Scientist: The target is the bacterial ribonuclease P protein component: MPPRPSRLTALFSSLASFIFGRERDRLKGTLKSRRAFQHIYDRGRRAVGDHVVVFAMPESDEIREAEGAVGIVASRKVGHSPHRSRAKRVMRAALREIRARQQVRGHLILVGRRTLITHRVRSTELAAELEQLLVRTGSLEASE

The starting antibody Fv is: VH: EVKLVESGGDLVKPGGSLKLSCAASGFTFDDYVMSWVRQTPDKRLEWVATIIMDGDDKYYPDSVKGRFTISRDNAKNTLYLQIDSLKSEDTAIYFCARETRTTILDYWGQGTSVTVSS VL: DIVMTQSPATLSVTPGDRVSLSCRASQTVYSGLHWYQQKSHESPRLLIKFASTLESGIPSRFSGSGSGSDFTLSINSVEPEDVGVYYCQNVVGQRYTFGGGTKLEIK

This is the structural model for those sequences.
């Protein structure tokens, strides 16, 4: 199931092209438009964690996607296919853990870093990091 | 000890080109977003380029887009800035800066001076 | 595009004075506002991150406050070594914006 490559100018991220040139994510609440993906990637607020990078559009009337749609990315730098699949599962689980307790605003792209695999990061650990990052991007209000 | 050492600044004529370098040491270069920030003669700071850890994503203000190209060689721990079609308003001290996780420039080099004069 | 307005442009003080430097953003930056100090003939140095968190190694006389669009850097007892220019900075939409700076000088 090949993902659709994005139409790119010299300003487009090669990461976005890579993702849509391979496989689109079929999980519920997944970004389905490469235009929306590229927009979040270029104009969203960026926060870099130890194991994940977040690109966020917490207040976006400009994005024509289902509420809460998210992009989950694991590049070849994370490892080969089983490692990439695990990275995506851990990121989805971490976001699910947060959403079970709090409303996450707007749209996100989560990009797994290699340390997510090399440090055997668990979803609960990643959720703690991701929560801090989402507060900084404005996607999550600080909880009580 | 974190060190960032810029080089390649020079006196050039309008329309000319320069390539600036920044040698990094004392940290894992591959793990950091890197930026160039310039300081104009009036002491204002102006961001001019950012490059993500893997070198695939680059960002520029409109004032330099199309003329400036940031790049990195992670194997050599070196950041670059190619500056083309130089204008008098590009006269500045160019700093290399390391970015933490969340857009904070926590270490700055000493700067390299670029002067564009006819 | 965001505008960062710092005031005053120059602040002349006596050692021991308590001073406050203002930074106003043209739109909310939440707590994503950072402060830098630049002494004469030096490069900028990070002082405060996320509006109020002091960077390691920075004297405790420095503090920051504010959120949203209005921010303040405070020095509770100015020392002669604090002479320099102070800049605020944020990032929105992958664009880094610095304020115009406040020059702090000793009378």
């Amino acid at each position: 199931m090949p993902p659709r490559p994005s139409r790119l100018t010299a300003l487009f991220s090669s990461l976005a092209s890579f993702i849509f040139g391979r496989e689109r994510d079929r999980l519920k609440g997944t970004l389905k438009s490469r235009r929306a993906f590229q927009h979040i990637y270029d104009r969203g607020r960026r926060a870099v964690g130890d194991h994940v990078v977040v690109f966020a559009m917490p207040e976006s009337d400009e994005i024509r996607e289902a509420e809460g749609a998210v992009g989950i990315v694991a590049s070849r730098k994370v490892g080969h296919s089983p490692h990439r699949s695990r990275a995506k599962r851990v990121m989805r689980a971490a976001l699910r853990e947060i959403r079970a307790r709090q409303q996450v605003r707007g749209h996100l792209i989560l990009v797994g870093r290699r340390t997510l695999i090399t440090h055997r990061v668990r979803s609960t650990e990643l959720a703690a990091e991701l929560e801090q990052l989402l507060v900084r991007t404005g996607s999550l209000e600080a909880s009580e | 000890e974190v060190k960032l050492v810029e080089s390649g600044g020079d006196l050039v004529k309008p329309g000319g080109s320069l390539k600036l370098s920044c040698a990094a040491s004392g940290f894992t270069f591959d793990d950091y977003v890197m930026s160039w920030v310039r300081q104009t003669p009036d002491k204002r700071l102006e961001w001019v380029a950012t490059i993500i850890m893997d070198g695939d994503d680059k960002y520029y203000p409109d004032s330099v887009k199309g003329r400036f190209t940031i790049s990195r060689d992670n194997a050599k721990n070196t950041l670059y800035l190619q500056i083309d079609s130089l204008k008098s308003e590009d006269t500045a001290i160019y700093f290399c800066a390391r970015e933490t996780r969340t857009t904070i420039l926590d270490y700055w080099g000493q700067g390299t001076s670029v002067t564009v004069s006819s | 595009d965001i505008v960062m307005t710092q005031s005053p442009a120059t602040l002349s003080v006596t050692p021991g004075d308590r001073v406050s430097l203002s930074c106003r953003a043209s739109q909310t930056v939440y707590s994503g506002l950072h402060w830098y100090q630049q002494k004469s003939h030096e490069s900028p140095r990070l002082l405060i991150k996320f509006a109020s968190t002091l960077e390691s190694g920075i004297p405790s006389r420095f503090s920051g406050s504010g959120s949203g669009s209005d921010f303040t850097l405070s020095i509770n007892s100015v020392e002669p070594e604090d002479v320099g220019v102070y800049y605020c900075q944020n990032v929105v939409g992958q664009r880094y914006t610095f304020g115009g700076g406040t020059k702090l000088e000793i009378k």

Colleague: All structures here, and all verdicts on whether a mutation helps, harms or maintains binding, are computed rather than measured.

Scientist: Numbering each chain sequentially, the first design combines heavy Asp57Ser, heavy Ile104Val and light Tyr30Phe. What happens?

Colleague: Heavy Asp57 hydrogen-bonds to and rests against target Tyr41, light Tyr30 lies against target Arg45, and heavy Ile104 has no lasting contact. The result is a large predicted gain, so this becomes the baseline. None of the new residues holds the target steadily, but heavy Tyr59 now bonds to the target's Tyr41 backbone and meets its Asp42, whose backbone also bonds to light Arg95. The loops may settle better, though no single mutation can take the credit.

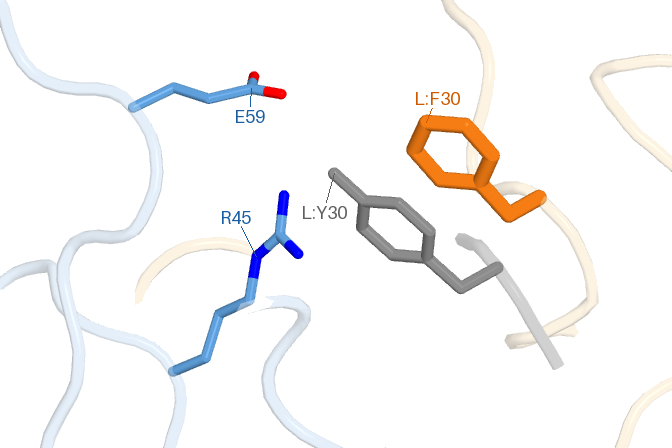
Light Tyr30Phe, with the old side chain gray, the new one orange, and target Arg45 and Glu59 blue. Dashes in these pictures mark polar contacts in a single prediction; the text follows the consensus of the predictions, so the two can differ.

Scientist: What about heavy Asp30Asn, heavy Glu99Gly and light Phe50Trp?

Colleague: Heavy Asp30 has no stable partner, heavy Glu99 forms a salt bridge with target Arg46, and light Phe50 grazes target Arg136. The predicted loss is large, and the antibody cannot be placed reliably. Removing the salt bridge is a plausible cause, but the mutations are not separated.

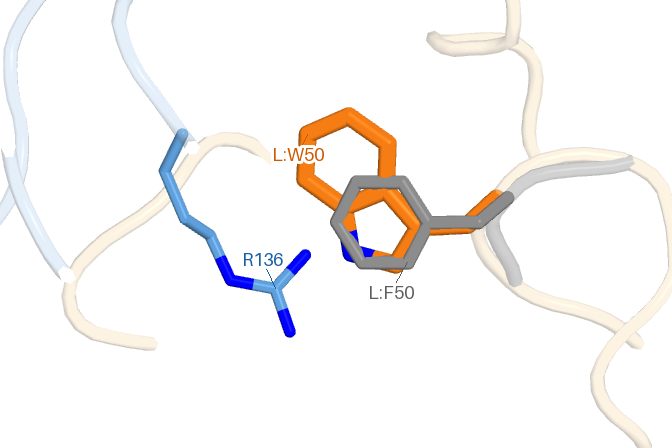
Light Phe50Trp near target Arg136, overlaid on the baseline pose.

Scientist: And light Tyr96Arg alone?

Colleague: The tyrosine hydrogen-bonds to target Arg46. Replacing it brings a large predicted loss, with no dependable binding arrangement. An arginine here probably trades that bond for repulsion between positive charges.

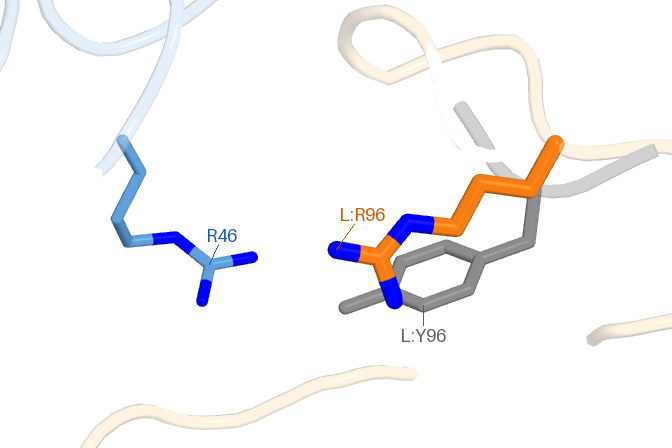
Light Tyr96Arg near target Arg46, overlaid on the baseline pose.

Scientist: How do heavy Met53Tyr, light Gly93Trp and light Arg95His fare?

Colleague: Heavy Met53 sits against target Val48, and light Gly93 skims target Asp42, Arg43 and Gly44. Light Arg95 holds target Asp42 by its charge and backbone, despite the positive target Arg43 nearby. Together they give a large predicted loss and an uncertain placement. The bulky rings may crowd the interface, and histidine would probably give up the salt bridge.

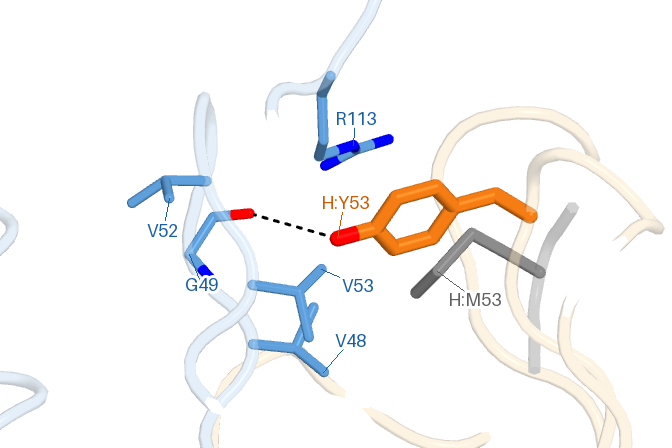
Heavy Met53Tyr with target Val48, Gly49, Val53 and Arg113.

Scientist: What comes of heavy Asp31Asn, heavy Ile52Met and heavy Glu99Lys?

Colleague: Heavy Asp31 pairs with the charge of target Arg113, while target Arg46 rests against heavy Ile52 and pairs with heavy Glu99. There is a large predicted loss, and no trustworthy complex emerges. Neutralizing one acid and reversing the other likely suits this arginine-rich surface poorly.

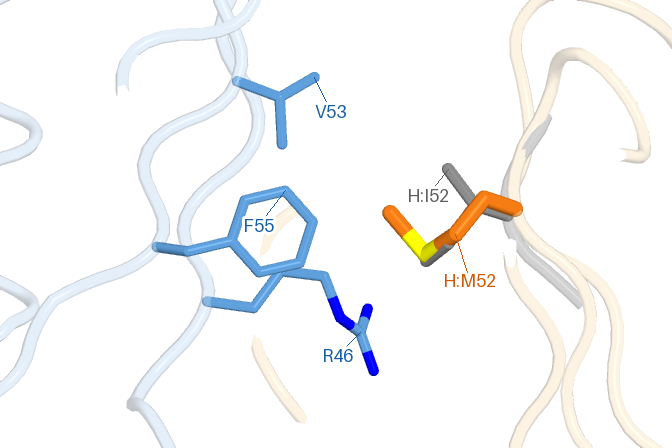
Heavy Ile52Met with target Arg46, Val53 and Phe55, overlaid on the baseline pose.

Scientist: And heavy Ile52Gln, heavy Arg101Tyr and light Gly93Glu?

Colleague: Heavy Ile52 contacts target Arg46, and light Gly93 skims target Asp42 through Gly44. Heavy Arg101, near target Arg113, lies against target Val48 and Asp50, bonding backbone to backbone with the former and salt-bridging the latter. This design shows a large predicted loss. Its placement is too uncertain for contacts to explain why.

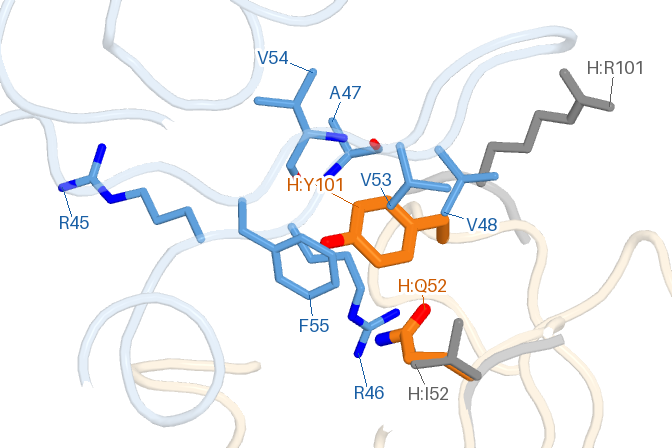
Heavy Arg101Tyr and Ile52Gln with target Arg46, Val48 and Phe55, overlaid on the baseline pose.

Scientist: What does light Tyr96His do?

Colleague: It changes the tyrosine that bonds to target Arg46, and a loss is predicted. Histidine makes no steady contact. Heavy Tyr59 also stops nestling against target Tyr41 and Asp42, and light Arg95 loses its bond to the latter's backbone. Alongside the arginine result, this suggests the position needs tyrosine's reach and uncharged hydroxyl.

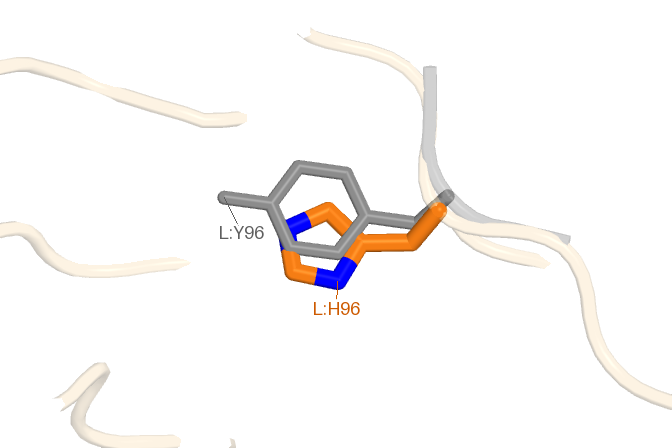
Light Tyr96His, with the baseline antibody overlaid on the new pose.

Scientist: How about heavy Ile52Leu?

Colleague: The isoleucine rests against target Arg46. Leucine yields a predicted gain and joins the baseline. It keeps that contact and adds target Phe55. Moving the branch farther from the backbone probably lets an equally sized hydrophobic side chain reach the aromatic ring.

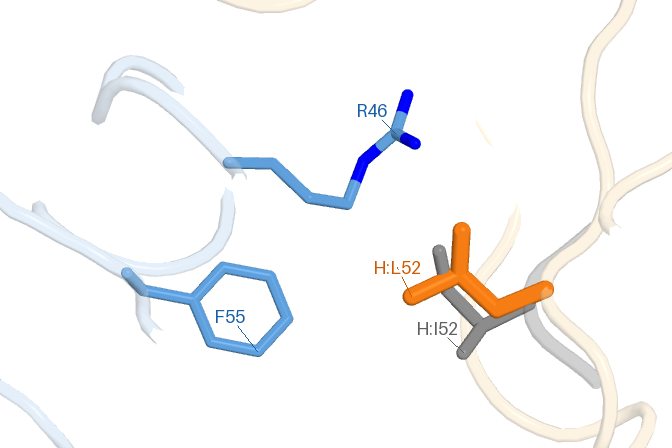
Heavy Ile52Leu with target Arg46 and Phe55.

Scientist: And light Phe30Val?

Colleague: The phenylalanine only brushes target Arg45. The prediction is a gain, so valine is carried forward too. It fits against that arginine, and heavy Met53 picks up target Arg113, although heavy Tyr59 releases target Asp42. A compact side chain may sit more easily here. The starting tyrosine also met target Arg45, so size alone is unlikely to explain it.

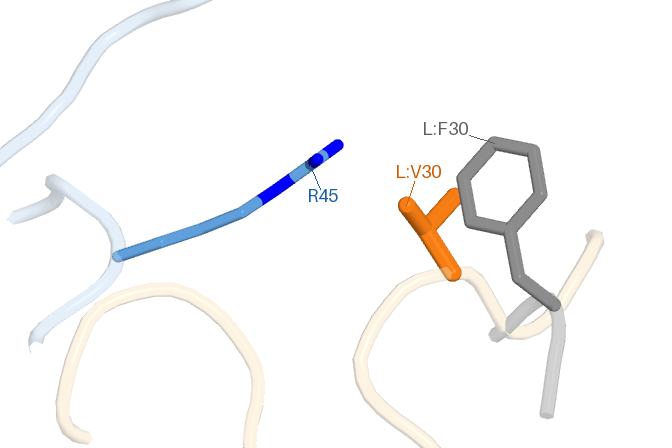
Light Phe30Val with target Arg45, the earlier antibody overlaid on the new pose.

Scientist: What follows from heavy Arg101Lys, heavy Thr103Gly and light Arg95Gln?

Colleague: In this baseline, heavy Arg101 touches target Val48, bonds to the target's Gly49 backbone and salt-bridges its Asp50. Heavy Thr103 grazes target Arg46, and light Arg95 grips target Asp42. A large predicted loss follows. Lysine retains target Val48 and Asp50 and light Gln94 settles against target Arg46, but the new glycine and glutamine hold nothing. Losing the salt bridge to target Asp42 may contribute, as may a floppier heavy loop.

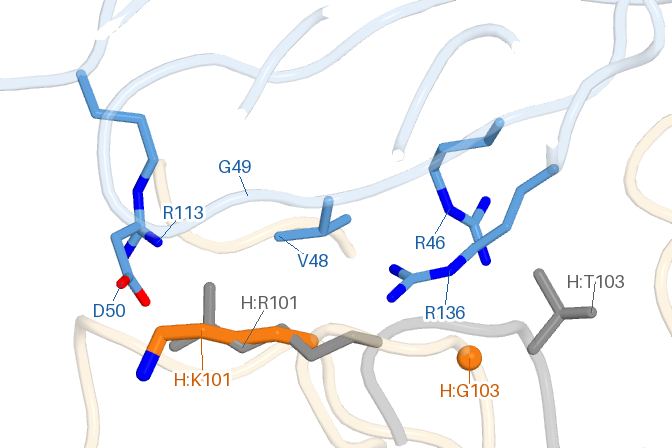
Heavy Arg101Lys and Thr103Gly with target Arg46, Val48, Gly49 and Asp50.

Scientist: What about heavy Arg101Tyr by itself?

Colleague: That replaces the arginine spanning target Val48, Gly49 and Asp50, and it comes out as a predicted loss. Tyrosine merely brushes target Arg136. Heavy Thr102 shifts from that residue to target Ala47 and Val48, and heavy Met53 leaves target Arg113. The new contacts apparently cannot make up for the missing salt bridge.

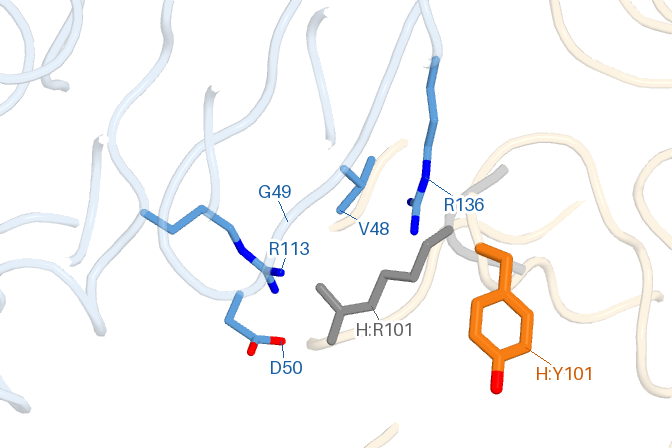
Heavy Arg101Tyr with target Val48, Gly49, Asp50, Arg113 and Arg136.

Scientist: And heavy Val33Asp?

Colleague: The valine lightly touches target Arg46 and Val48. The outcome is a predicted loss, even though aspartate salt-bridges target Arg46 and light Asp1 pairs with target Arg43. The contacts do not explain this. Perhaps stripping water from another acid costs more than it returns when heavy Glu99 already partners target Arg46.

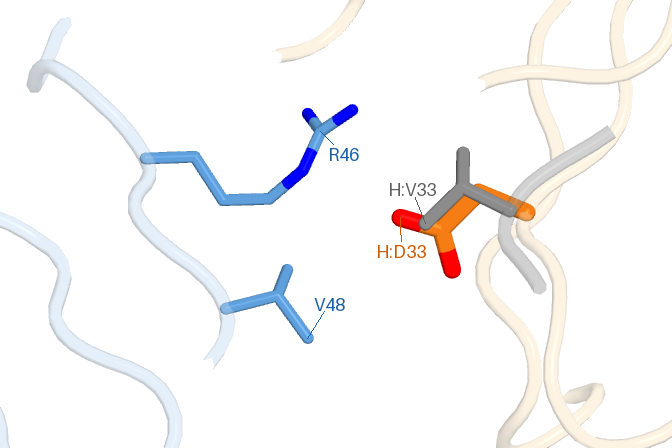
Heavy Val33Asp with target Arg46 and Val48.

Scientist: How does light Gln94Val fare?

Colleague: The glutamine hydrogen-bonds to target Arg46 and the backbones of target Tyr41 and Gly44, and leans on target Asp42. Here the predicted loss is large. Valine meets target Tyr41 and Phe55, with a backbone bond to the former, and other light residues gain contacts. However, heavy Leu52 loses target Arg46, and heavy Asp54 and Asp56 lose their polar links to target Lys77. Glutamine's amide probably positions the antibody in a way a nonpolar side chain cannot.

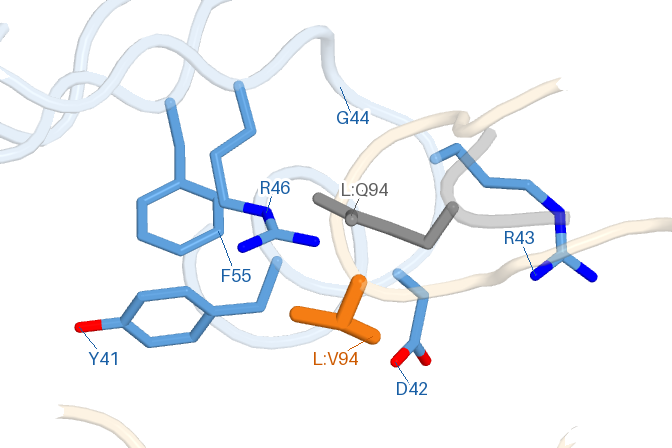
Light Gln94Val with target Tyr41, Asp42, Gly44, Arg46 and Phe55.

Scientist: What happens with heavy Arg101Asp?

Colleague: The arginine engages target Val48, Gly49 and Asp50 but sits near the positive target Arg113. Reversing its charge gives a predicted loss. Aspartate only grazes target Arg136. As with tyrosine, reaching target Asp50 seems to matter more than relieving the nearby repulsion.

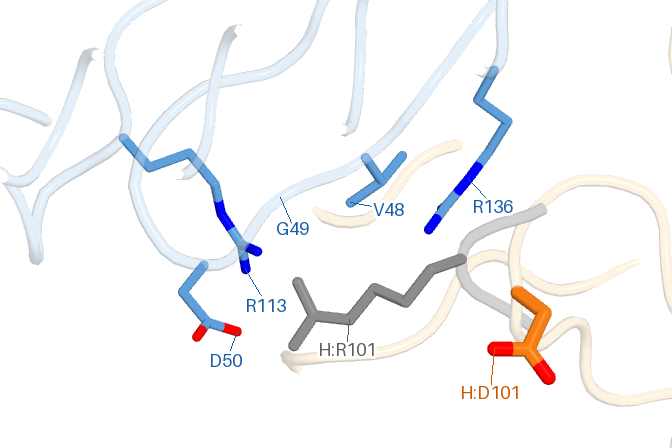
Heavy Arg101Asp with target Val48, Gly49, Asp50, Arg113 and Arg136.

Scientist: And heavy Asp31Glu, light Gly93Gln and light Arg95Tyr?

Colleague: Heavy Asp31 salt-bridges target Arg113, light Gly93 skims target Asp42 through Gly44, and light Arg95 holds target Asp42. The combination produces a large predicted loss. The new glutamine lies against target Arg43 and light Gln94 shifts its packing from target Asp42 to Arg46, but both salt bridges vanish. That is the likely cost, though each mutation's share is unknown.

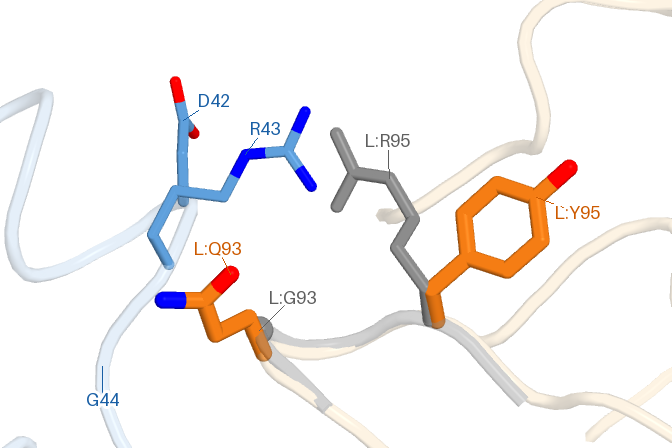
Light Gly93Gln and Arg95Tyr with target Asp42, Arg43 and Gly44.

Scientist: What does heavy Asp31Arg do?

Colleague: It replaces the acid paired with target Arg113, at a large predicted loss. The new arginine hardly reaches that residue, and heavy Arg101 loses its bond to target Gly49, although light Phe50 gains contact with target Arg136. Turning attraction into repulsion is the probable reason.

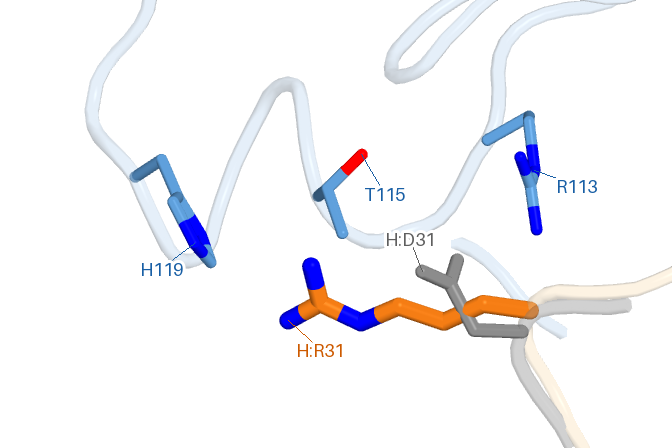
Heavy Asp31Arg with target Arg113, Thr115 and His119, the baseline antibody overlaid on the new pose.

Scientist: How about heavy Thr50Leu?

Colleague: The threonine just brushes target Arg46. Predicted binding is essentially unchanged, and the baseline keeps threonine. Leucine makes the same faint contact. Light Gln94 gains target Phe55 and a backbone bond to target Asp42, while light Arg95 releases that aspartate and heavy Arg101 loses target Gly49. These shifts may roughly cancel.

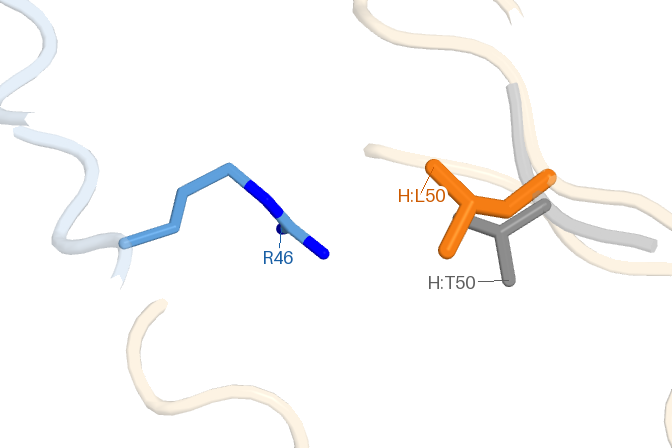
Heavy Thr50Leu with target Arg46.

Scientist: Which design is best overall?

Colleague: The one carrying heavy Ile52Leu, Asp57Ser and Ile104Val with light Tyr30Val, a large predicted gain over the start with a confidently modelled interface. Its sequence is: VH: EVKLVESGGDLVKPGGSLKLSCAASGFTFDDYVMSWVRQTPDKRLEWVATILMDGDSKYYPDSVKGRFTISRDNAKNTLYLQIDSLKSEDTAIYFCARETRTTVLDYWGQGTSVTVSS VL: DIVMTQSPATLSVTPGDRVSLSCRASQTVVSGLHWYQQKSHESPRLLIKFASTLESGIPSRFSGSGSGSDFTLSINSVEPEDVGVYYCQNVVGQRYTFGGGTKLEIK

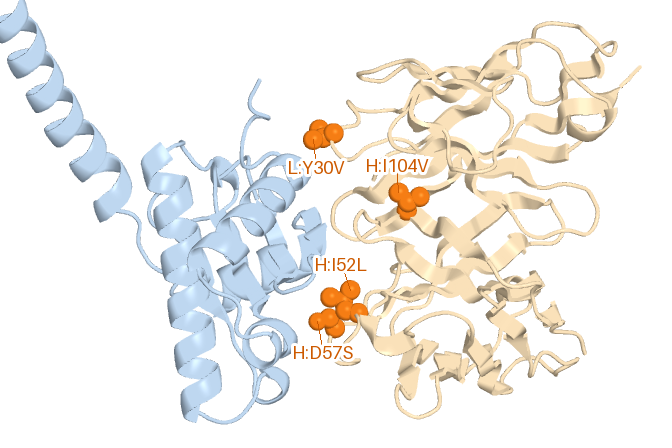
The final complex, with the target pale blue, the antibody pale orange, and side chains that differ from the start as orange spheres.

Scientist: So what does this target want from a binder?

Colleague: The predictions favor surrounding target Arg46 with an acid at heavy 99, a glutamine at light 94 and a tyrosine at light 96. They favor modest aliphatic side chains nearby: leucine at heavy 52 for target Phe55, and valine at light 30 for target Arg45. Heavy Met53 covers target Val48, and heavy Tyr59 holds target Tyr41.

Around this core, they favor locally matched charges: aspartate at heavy 31 for target Arg113 and at heavy 56 for target Lys77, and arginine at heavy 101 for target Asp50 and at light 95 for target Asp42. Of these, only heavy 31 and 101 are backed by single mutations. The predictions argue against reversing those two charges, adding an acid at heavy 33, or giving up the side-chain hydrogen bonds at light 94 and 96, even when new contacts appear in exchange.